# Replacements in an antibody Fv designed against a YwbE family protein

The target was a YwbE family protein, possibly a single domain of it, with this sequence: MLLSDIPSRDKIKLGLSVNIVQKHDQRTGTLTEGKVKRILTSSNSHPHGIKVELLSGKIGRVQNII

The site lay along a strand of the target and its neighboring loops. The binder was an antibody Fv, and its heavy and light chains started as: VH: EVQLVESGGGLVKPGGSLRLSCAASGFTFSTYSMHWVRQTPEKRLEWVATINQDGDVTYFPDSVKGRFTISRDNAKNSLYLQMNSLRAEDTAVYYCARFVVRVIIAFISYFDVWGQGTTVTVSS VL: DIVMTQTPLSLSVTPGQPASISCKSSQRLYNKYSSTGLNWYLQKPGQSPQLLIYYISNRYSGVPDRFSGSGSGTDFTLKISRVEAEDVGVYYCMQTAQKPYTFGGGTKVEIK

In silico complex, binder last:
Amino acid sequence: MLLSDIPSRDKIKLGLSVNIVQKHDQRTGTLTEGKVKRILTSSNSHPHGIKVELLSGKIGRVQNII
Amino acid sequence: EVQLVESGGGLVKPGGSLRLSCAASGFTFSTYSMHWVRQTPEKRLEWVATINQDGDVTYFPDSVKGRFTISRDNAKNSLYLQMNSLRAEDTAVYYCARFVVRVIIAFISYFDVWGQGTTVTVSS
Amino acid sequence: DIVMTQTPLSLSVTPGQPASISCKSSQRLYNKYSSTGLNWYLQKPGQSPQLLIYYISNRYSGVPDRFSGSGSGTDFTLKISRVEAEDVGVYYCMQTAQKPYTFGGGTKVEIK
């Protein structure tokens, strides 16, 4: 599997539109788009993406910033 | 069976308004971003609107921005396109389409399911 | 905006003969931050478009193996190894690399 450039925590701002992978989507790689409500990962990087909560309440790991 | 069924097309004068609906069935509607794509009388295909899964993020091309709005009601499995200030160039068959975005080895995205279309004619 | 140019505008093909459709983009479709596929659709007479090929070369479920896609950068090709009567219609390429998402102008395939 080719690794993409996953955004670090310092690139993710509240209100930004992002694509996340939710826990139940990890096998398929299906992405859900939404606006960041809060950032749940404290470290600046994570190999699977920074965990966030979207305004909708959905939680997942950021794969890219839109 | 996965289905998308558009309705609400018709004849309207320039400057008028029209609201299109798209009824979804056979899949979990709320897990897909949804789009409107139109086909002109010259058979050109044009993307005209996007709405994300939760309905809080939308995108439009410049040709319709400010005149069209898109919404969804996930409880009713329904997608809507509100078209205002209609112009002759908006004459087209309007399709709703289910959009898939995945990351595997790369980001991939495509429309995998289209409705049958509803015709909008904007004419004096 | 990325302009997608298809050639030829129409093809008239003897049944069982190959067909080849070109799609050229005005810009490269891939970059490492937002790369997305080049897709191919078929619109048969009286029907809505249906997905044939996604991400340049992947056949969608149920698409016969006589359809193949290839290309990179700005140049993409759809090939039909042996055209059948059911393949009649208008073929469109589409890019989702950046908004606005754009389609090629279409290639009409007919049987002569």

Residues are numbered sequentially along each chain, not by an antibody scheme. Every structure and effect described here was computed, and none was measured.

In the starting model, heavy CDR-H2 lay against target L31 to K35 and reached target S56 and K58. Heavy CDR-H3 made backbone hydrogen bonds with target G29 and L31, and its side chains covered target L31, Q63 and N64. This design was the first running best.

Mutant 1. Heavy F107R replaced a CDR-H3 phenylalanine that rested against target L31, Q63 and N64. Once it was made, the binder was predicted to grip the target far more loosely than the running best did. No reliable pose emerged, so the arginine's contacts were unknown. A charged, flexible side chain was probably a poor substitute for a ring covering a leucine.

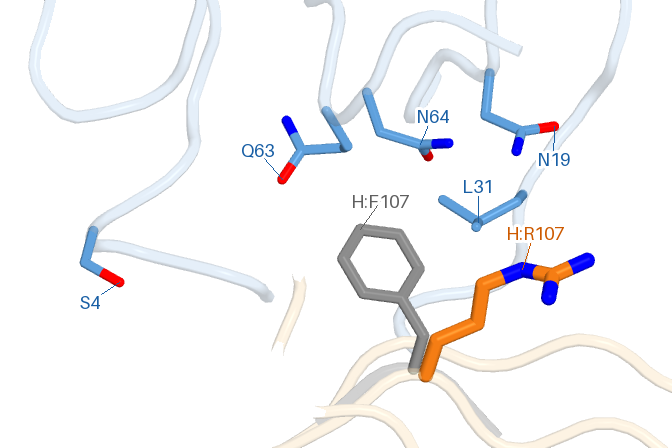
Heavy F107R near target L31, Q63 and N64, with the old side chain gray, the new one orange and target residues blue. In every panel, a dashed line is a polar contact in that particular model; the discussion ignores those that don't recur across predictions.

Mutant 2. Heavy I105L and F107N changed two CDR-H3 residues: the isoleucine grazed target M1, and the phenylalanine covered target L31, Q63 and N64. Predicted affinity was diminished versus the running best. The binder could not be placed with confidence. Loss of the ring's nonpolar surface was a plausible cause, though neither replacement was tried alone.

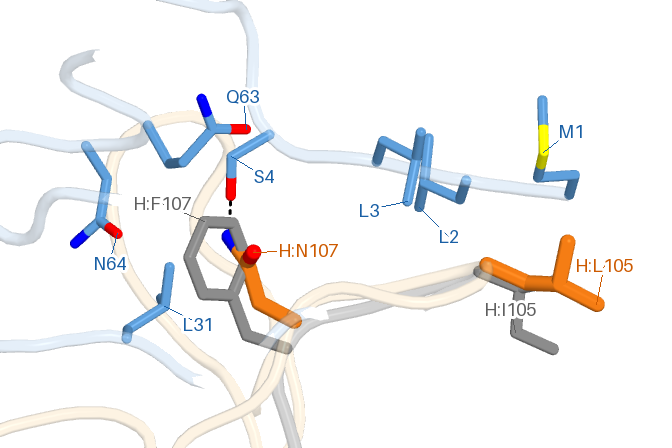
Heavy I105L and F107N with target M1, L31, Q63 and N64.

Mutant 3. Heavy I105S was paired with light Y33V in CDR-L1. Both old residues sat at the rim, the isoleucine just reaching target M1 and the tyrosine brushing target D5 and N64. In this binder, the pair boosted predicted binding, and both replacements were carried forward. Heavy S105 lightly touched target M1 and L2, and light V33 grazed target L2. Such faint contacts did not explain the gain. In the new running best, heavy F107 also met target L2, and heavy V103 lay against target G29 and Q63 as well as L31.

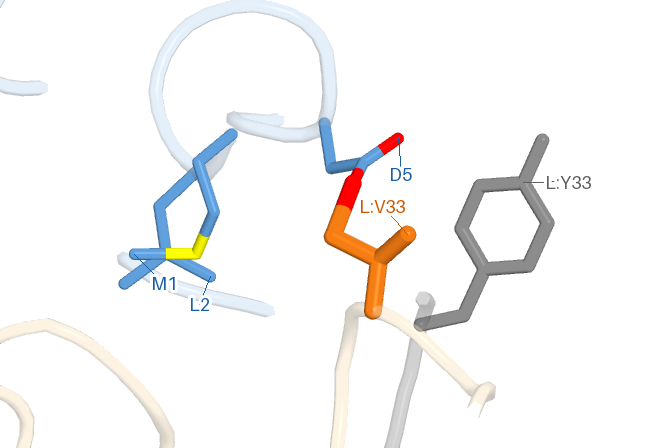
Light Y33V with target M1, L2 and D5, the old binder laid onto the new pose.

Mutant 4. Heavy N52S came with heavy F107R. The CDR-H2 asparagine lay against target E33 and hydrogen-bonded to its backbone, while the phenylalanine touched target L2, L31, Q63 and N64. Predicted affinity was sharply down. Heavy S52 stayed against E33 without the bond, heavy R107 kept only L31 and N64, and heavy V103 lost its packing with target G29. The arginine had been very costly alone, so the serine's share was unclear.

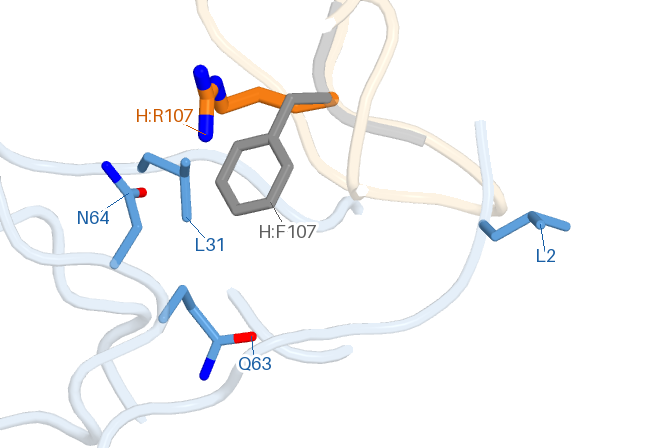
Heavy F107R with target L2, L31, Q63 and N64.

Mutant 5. Heavy Y59F and V103L were evaluated together. The CDR-H2 tyrosine leaned on target E33 and hydrogen-bonded to it; the CDR-H3 valine made a backbone bond with target G29 and touched G29, L31 and Q63. The result was a looser predicted binder than the running best. Heavy F59 left E33 for target I66. Heavy L103 kept the backbone bond and reached target L3, while heavy F107 lost target Q63. The missing hydroxyl probably mattered, and the leucine may also have crowded its neighbor.

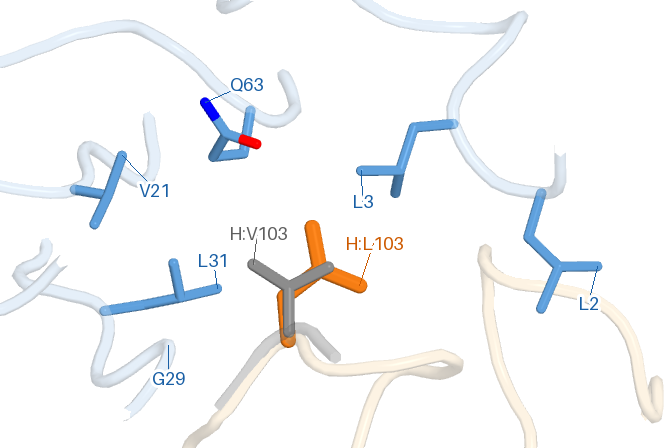
Heavy V103L with target L3, G29, L31 and Q63.

Mutant 6. Heavy R102L and F107Y both fell in CDR-H3. The arginine hydrogen-bonded to the backbone of target T28 and lay over G29; the phenylalanine contacted target L2, L31, Q63 and N64. With both made, the modelled grip was far looser than that of the running best. Heavy L102 moved to target T30, and heavy Y107 touched target L3, L31 and N64 and bonded to the Q63 backbone. That new bond evidently did not compensate, but either replacement could have caused the loss.

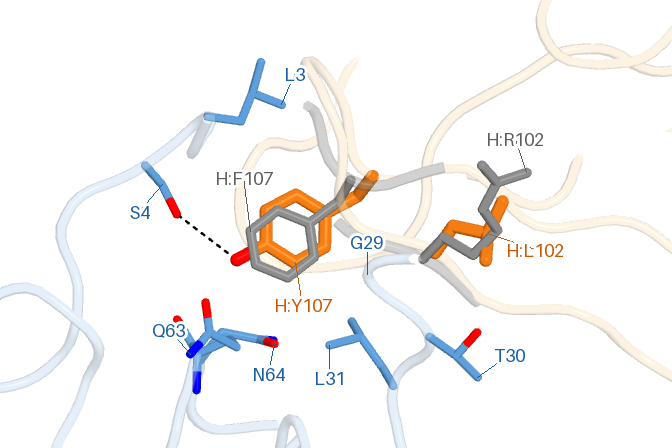
Heavy R102L and F107Y with target G29, T30, L31, Q63 and N64.

Mutant 7. Heavy Q53Y accompanied heavy V103L. The CDR-H2 glutamine hydrogen-bonded to the backbone of target L31 and E33 and rested on T32, while the valine met target G29, L31 and Q63. Computed affinity was greatly diminished, and the pose was uncertain. Since V103L had appeared in a milder loss, suspicion fell on the tyrosine, whose ring could hardly reproduce an amide's bonding to the strand.

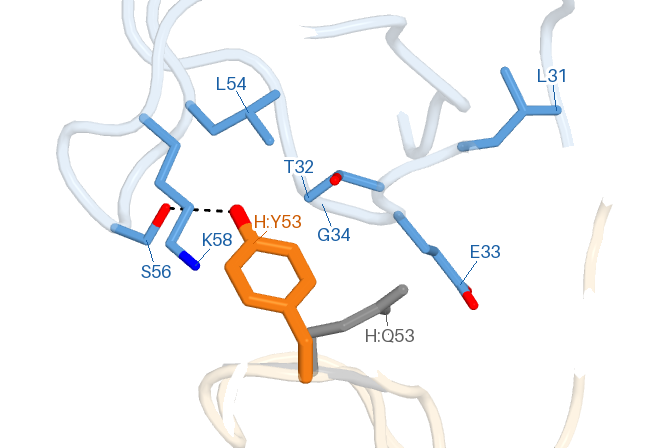
Heavy Q53Y with target L31, T32 and E33.

Mutant 8. Heavy D54K reversed the charge of a CDR-H2 aspartate that hydrogen-bonded to target S56 and formed a salt bridge with target K58. In this binder, it greatly reduced predicted binding. There was no dependable pose to inspect, but the lysine presumably broke the salt bridge and set one positive charge against another.

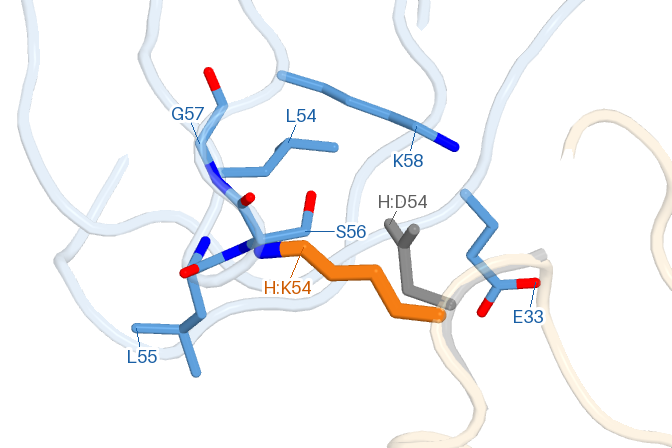
Heavy D54K with target S56 and K58, the mutant laid onto the earlier design's pose.

Mutant 9. Heavy Y59H and V103F replaced the tyrosine bonded to target E33 and the valine nestled against target G29, L31 and Q63. Predicted affinity was down. Heavy H59 still hydrogen-bonded to E33 but no longer lay against it. Heavy F103 kept the backbone bond with G29, yet its packing was limited to L31. Poorer fit at either position could have outweighed a new contact between heavy V57 and target G34.

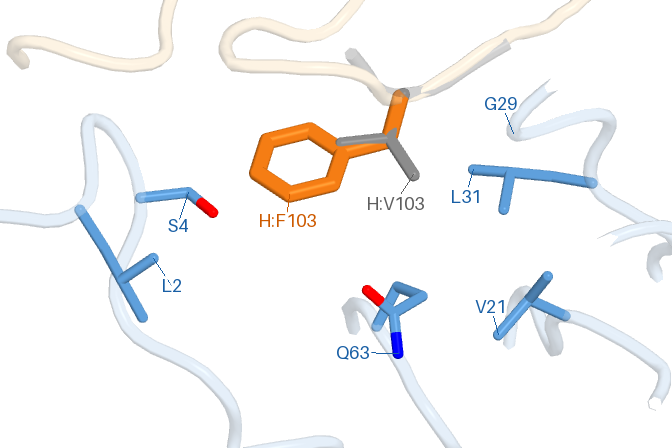
Heavy V103F with target G29, L31 and Q63.

Mutant 10. Heavy Y59N and V103A put smaller side chains in place of the tyrosine on target E33 and the valine on target G29, L31 and Q63. The resulting Fv was predicted to be a looser binder than the running best. Heavy N59 found no consistent partner, and heavy A103 kept only the G29 backbone bond and the L31 contact. Both side chains were probably too short to cover the original surface.

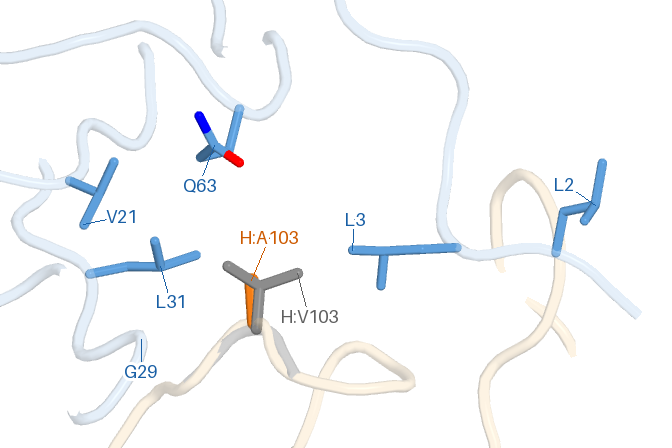
Heavy V103A with target G29, L31 and Q63.

Mutant 11. Heavy F107H put a smaller, more polar ring where phenylalanine met target L2, L31, Q63 and N64. Once it was made, the binder was expected to hold the target more loosely than the running best did. The histidine touched only N64. Aromatic character alone seemed insufficient, probably because this ring no longer covered the two leucines.

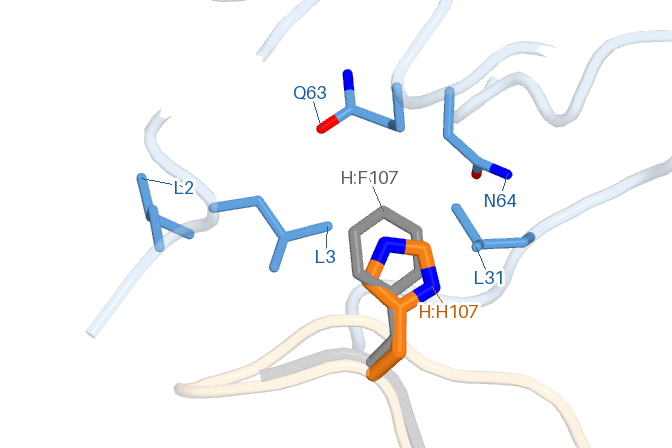
Heavy F107H with target L2, L31, Q63 and N64.

Mutant 12. Heavy V101G was combined with heavy F107Q. The CDR-H3 valine met target L31 through both its side chain and a backbone bond; the phenylalanine covered target L2, L31, Q63 and N64. Predicted affinity was roughly retained, and the running best stayed unchanged. Heavy G101 kept the backbone bond, and heavy Q107 touched only L31. Elsewhere, heavy Y59 moved from target E33 to I66, heavy R102 lost its bond to target T28, and heavy D56 and V57 gained contacts with target K35 and G34, respectively. This rearrangement may have offset the loss of the ring.

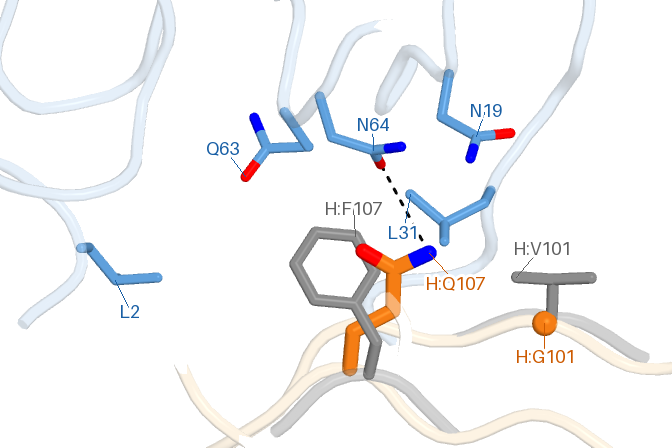
Heavy V101G and F107Q with target L2, L31, Q63 and N64.

Mutant 13. Heavy D56W replaced a CDR-H2 aspartate that only skimmed target K35 and L55. It reduced modelled binding by a wide margin, leaving no trustworthy pose. The old contacts were too slight to explain this. The indole may have been too bulky, or the negative charge may have been useful near the target lysine.

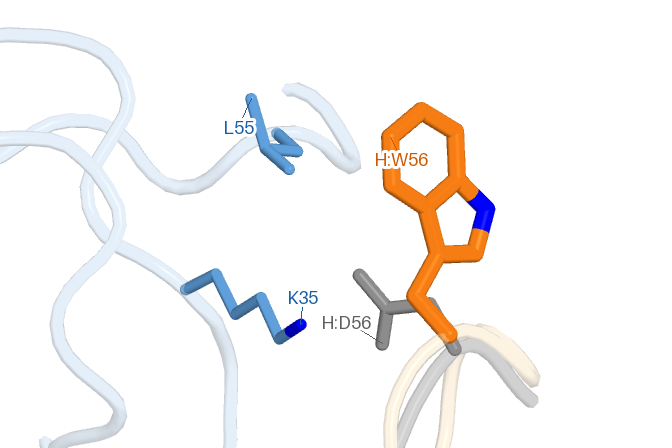
Heavy D56W with target K35 and L55.

Mutant 14. Heavy V103I added one carbon to the valine that bonded to the backbone of target G29 and touched G29, L31 and Q63. Predicted affinity was essentially flat, and the running best kept its valine. The isoleucine reproduced all of those contacts. Its similar beta-branched shape apparently preserved the fit, while the extra carbon found no new partner.

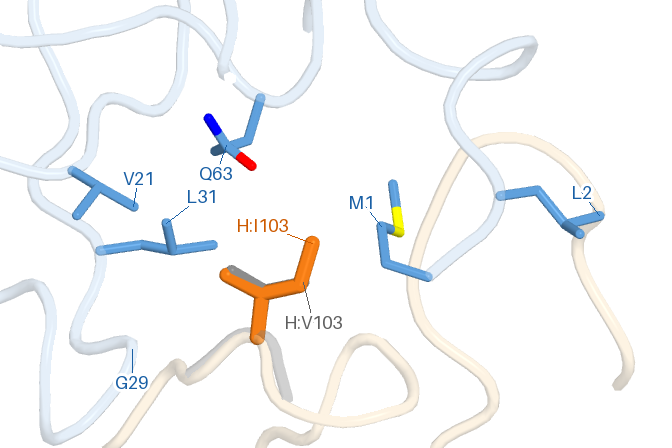
Heavy V103I with target G29, L31 and Q63.

Mutant 15. Heavy R102K and A106V were evaluated together in CDR-H3. The arginine bonded to the backbone of target T28 and lay over G29, and the alanine scarcely reached target L2. The result was a tighter predicted binder, which became the running best. Heavy K102 stayed on G29 without the T28 bond, heavy V106 settled against target L3, and heavy V103 lost its packing with G29. The added nonpolar contact may have outweighed those losses, although neither replacement was isolated.

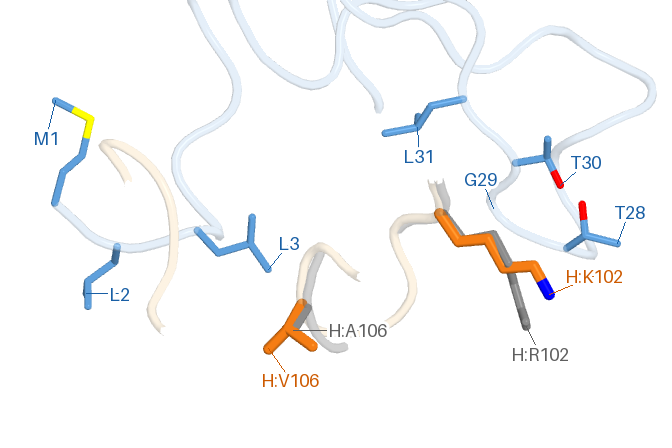
Heavy R102K and A106V with target L2, L3, T28 and G29.

Mutant 16. Heavy D54R and Y59K introduced positive charges into CDR-H2, where the aspartate engaged target S56 and K58 and the tyrosine bonded to target E33. With both made, the predicted grip was far looser than that of the running best. The binder's placement was unresolved. As with D54K, repulsion from target K58 was a likely cause, and a lysine within possible reach of E33 brought no rescue.

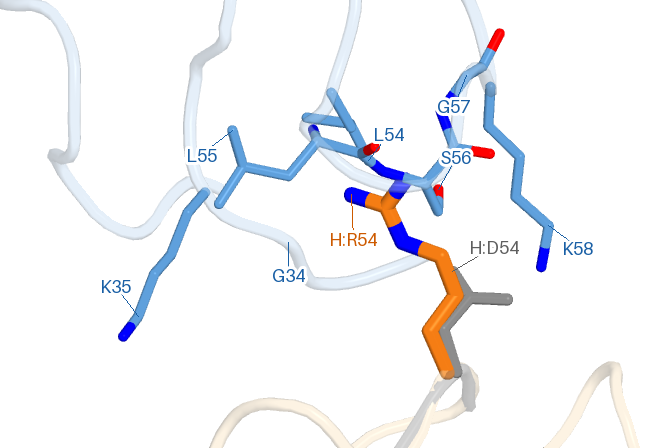
Heavy D54R with target S56 and K58, the mutant laid onto the earlier design's pose.

Mutant 17. Heavy V101A trimmed the valine that lay against target L31 and shared a backbone hydrogen bond with it. Predicted affinity improved over the running best, and the replacement was kept. The alanine preserved both interactions, and heavy Y59 gained target I66 while still holding E33. A smaller residue may have let the binder settle differently, as the I66 contact in the V101G mutant also suggested.

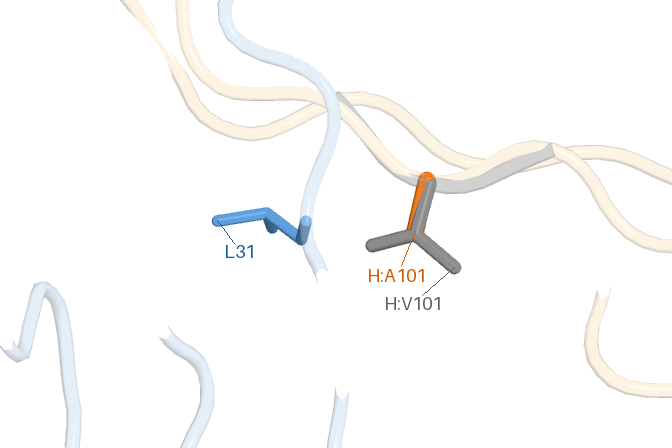
Heavy V101A with target L31.

The overall best design carried heavy V101A, R102K, I105S and A106V, together with light Y33V. It was predicted to bind far better than the start, and its interface was modelled with confidence. Its sequence was: VH: EVQLVESGGGLVKPGGSLRLSCAASGFTFSTYSMHWVRQTPEKRLEWVATINQDGDVTYFPDSVKGRFTISRDNAKNSLYLQMNSLRAEDTAVYYCARFVAKVISVFISYFDVWGQGTTVTVSS VL: DIVMTQTPLSLSVTPGQPASISCKSSQRLYNKVSSTGLNWYLQKPGQSPQLLIYYISNRYSGVPDRFSGSGSGTDFTLKISRVEAEDVGVYYCMQTAQKPYTFGGGTKVEIK

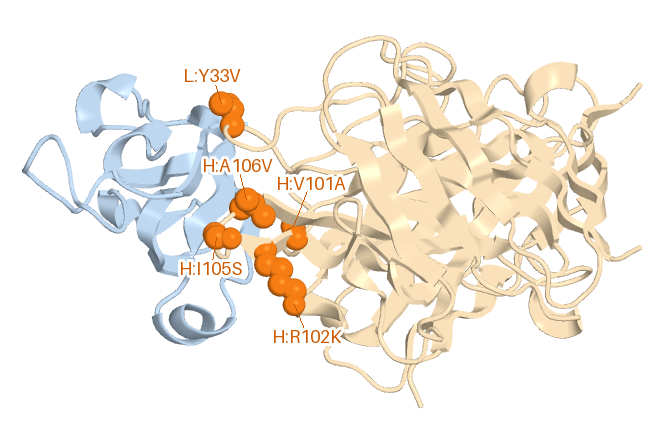
The whole final complex, with the target pale blue, the binder pale orange and the side chains that differ from the start as orange spheres.

Against this target, the predictions favored a polar CDR-H2 matched to the exposed strand and nearby loop. That meant amides at heavy 52 and 53 for the backbone of target L31 and E33, aspartate at heavy 54 for target S56 and K58, and tyrosine at heavy 59 for target E33 and I66. Heavy V57, never varied, rested on target K35. The evidence at heavy 52, 53 and 59 came only from paired replacements.

In CDR-H3, they favored backbone bonds from heavy 101 and 103 to target L31 and G29, surrounded by well-sized nonpolar side chains: alanine at 101, valine or isoleucine at 103, and phenylalanine at 107. At the rim, heavy K102 with V106 and heavy S105 with light V33 were favored as pairs, and light K32 lay against target D5 in the final model.

The predictions disfavored positive charge at heavy 54 or 107, tryptophan at heavy 56 and, less certainly, tyrosine at heavy 53. Every mutant that gave up heavy F107 lost predicted affinity, except the one that paired glutamine there with glycine at heavy 101.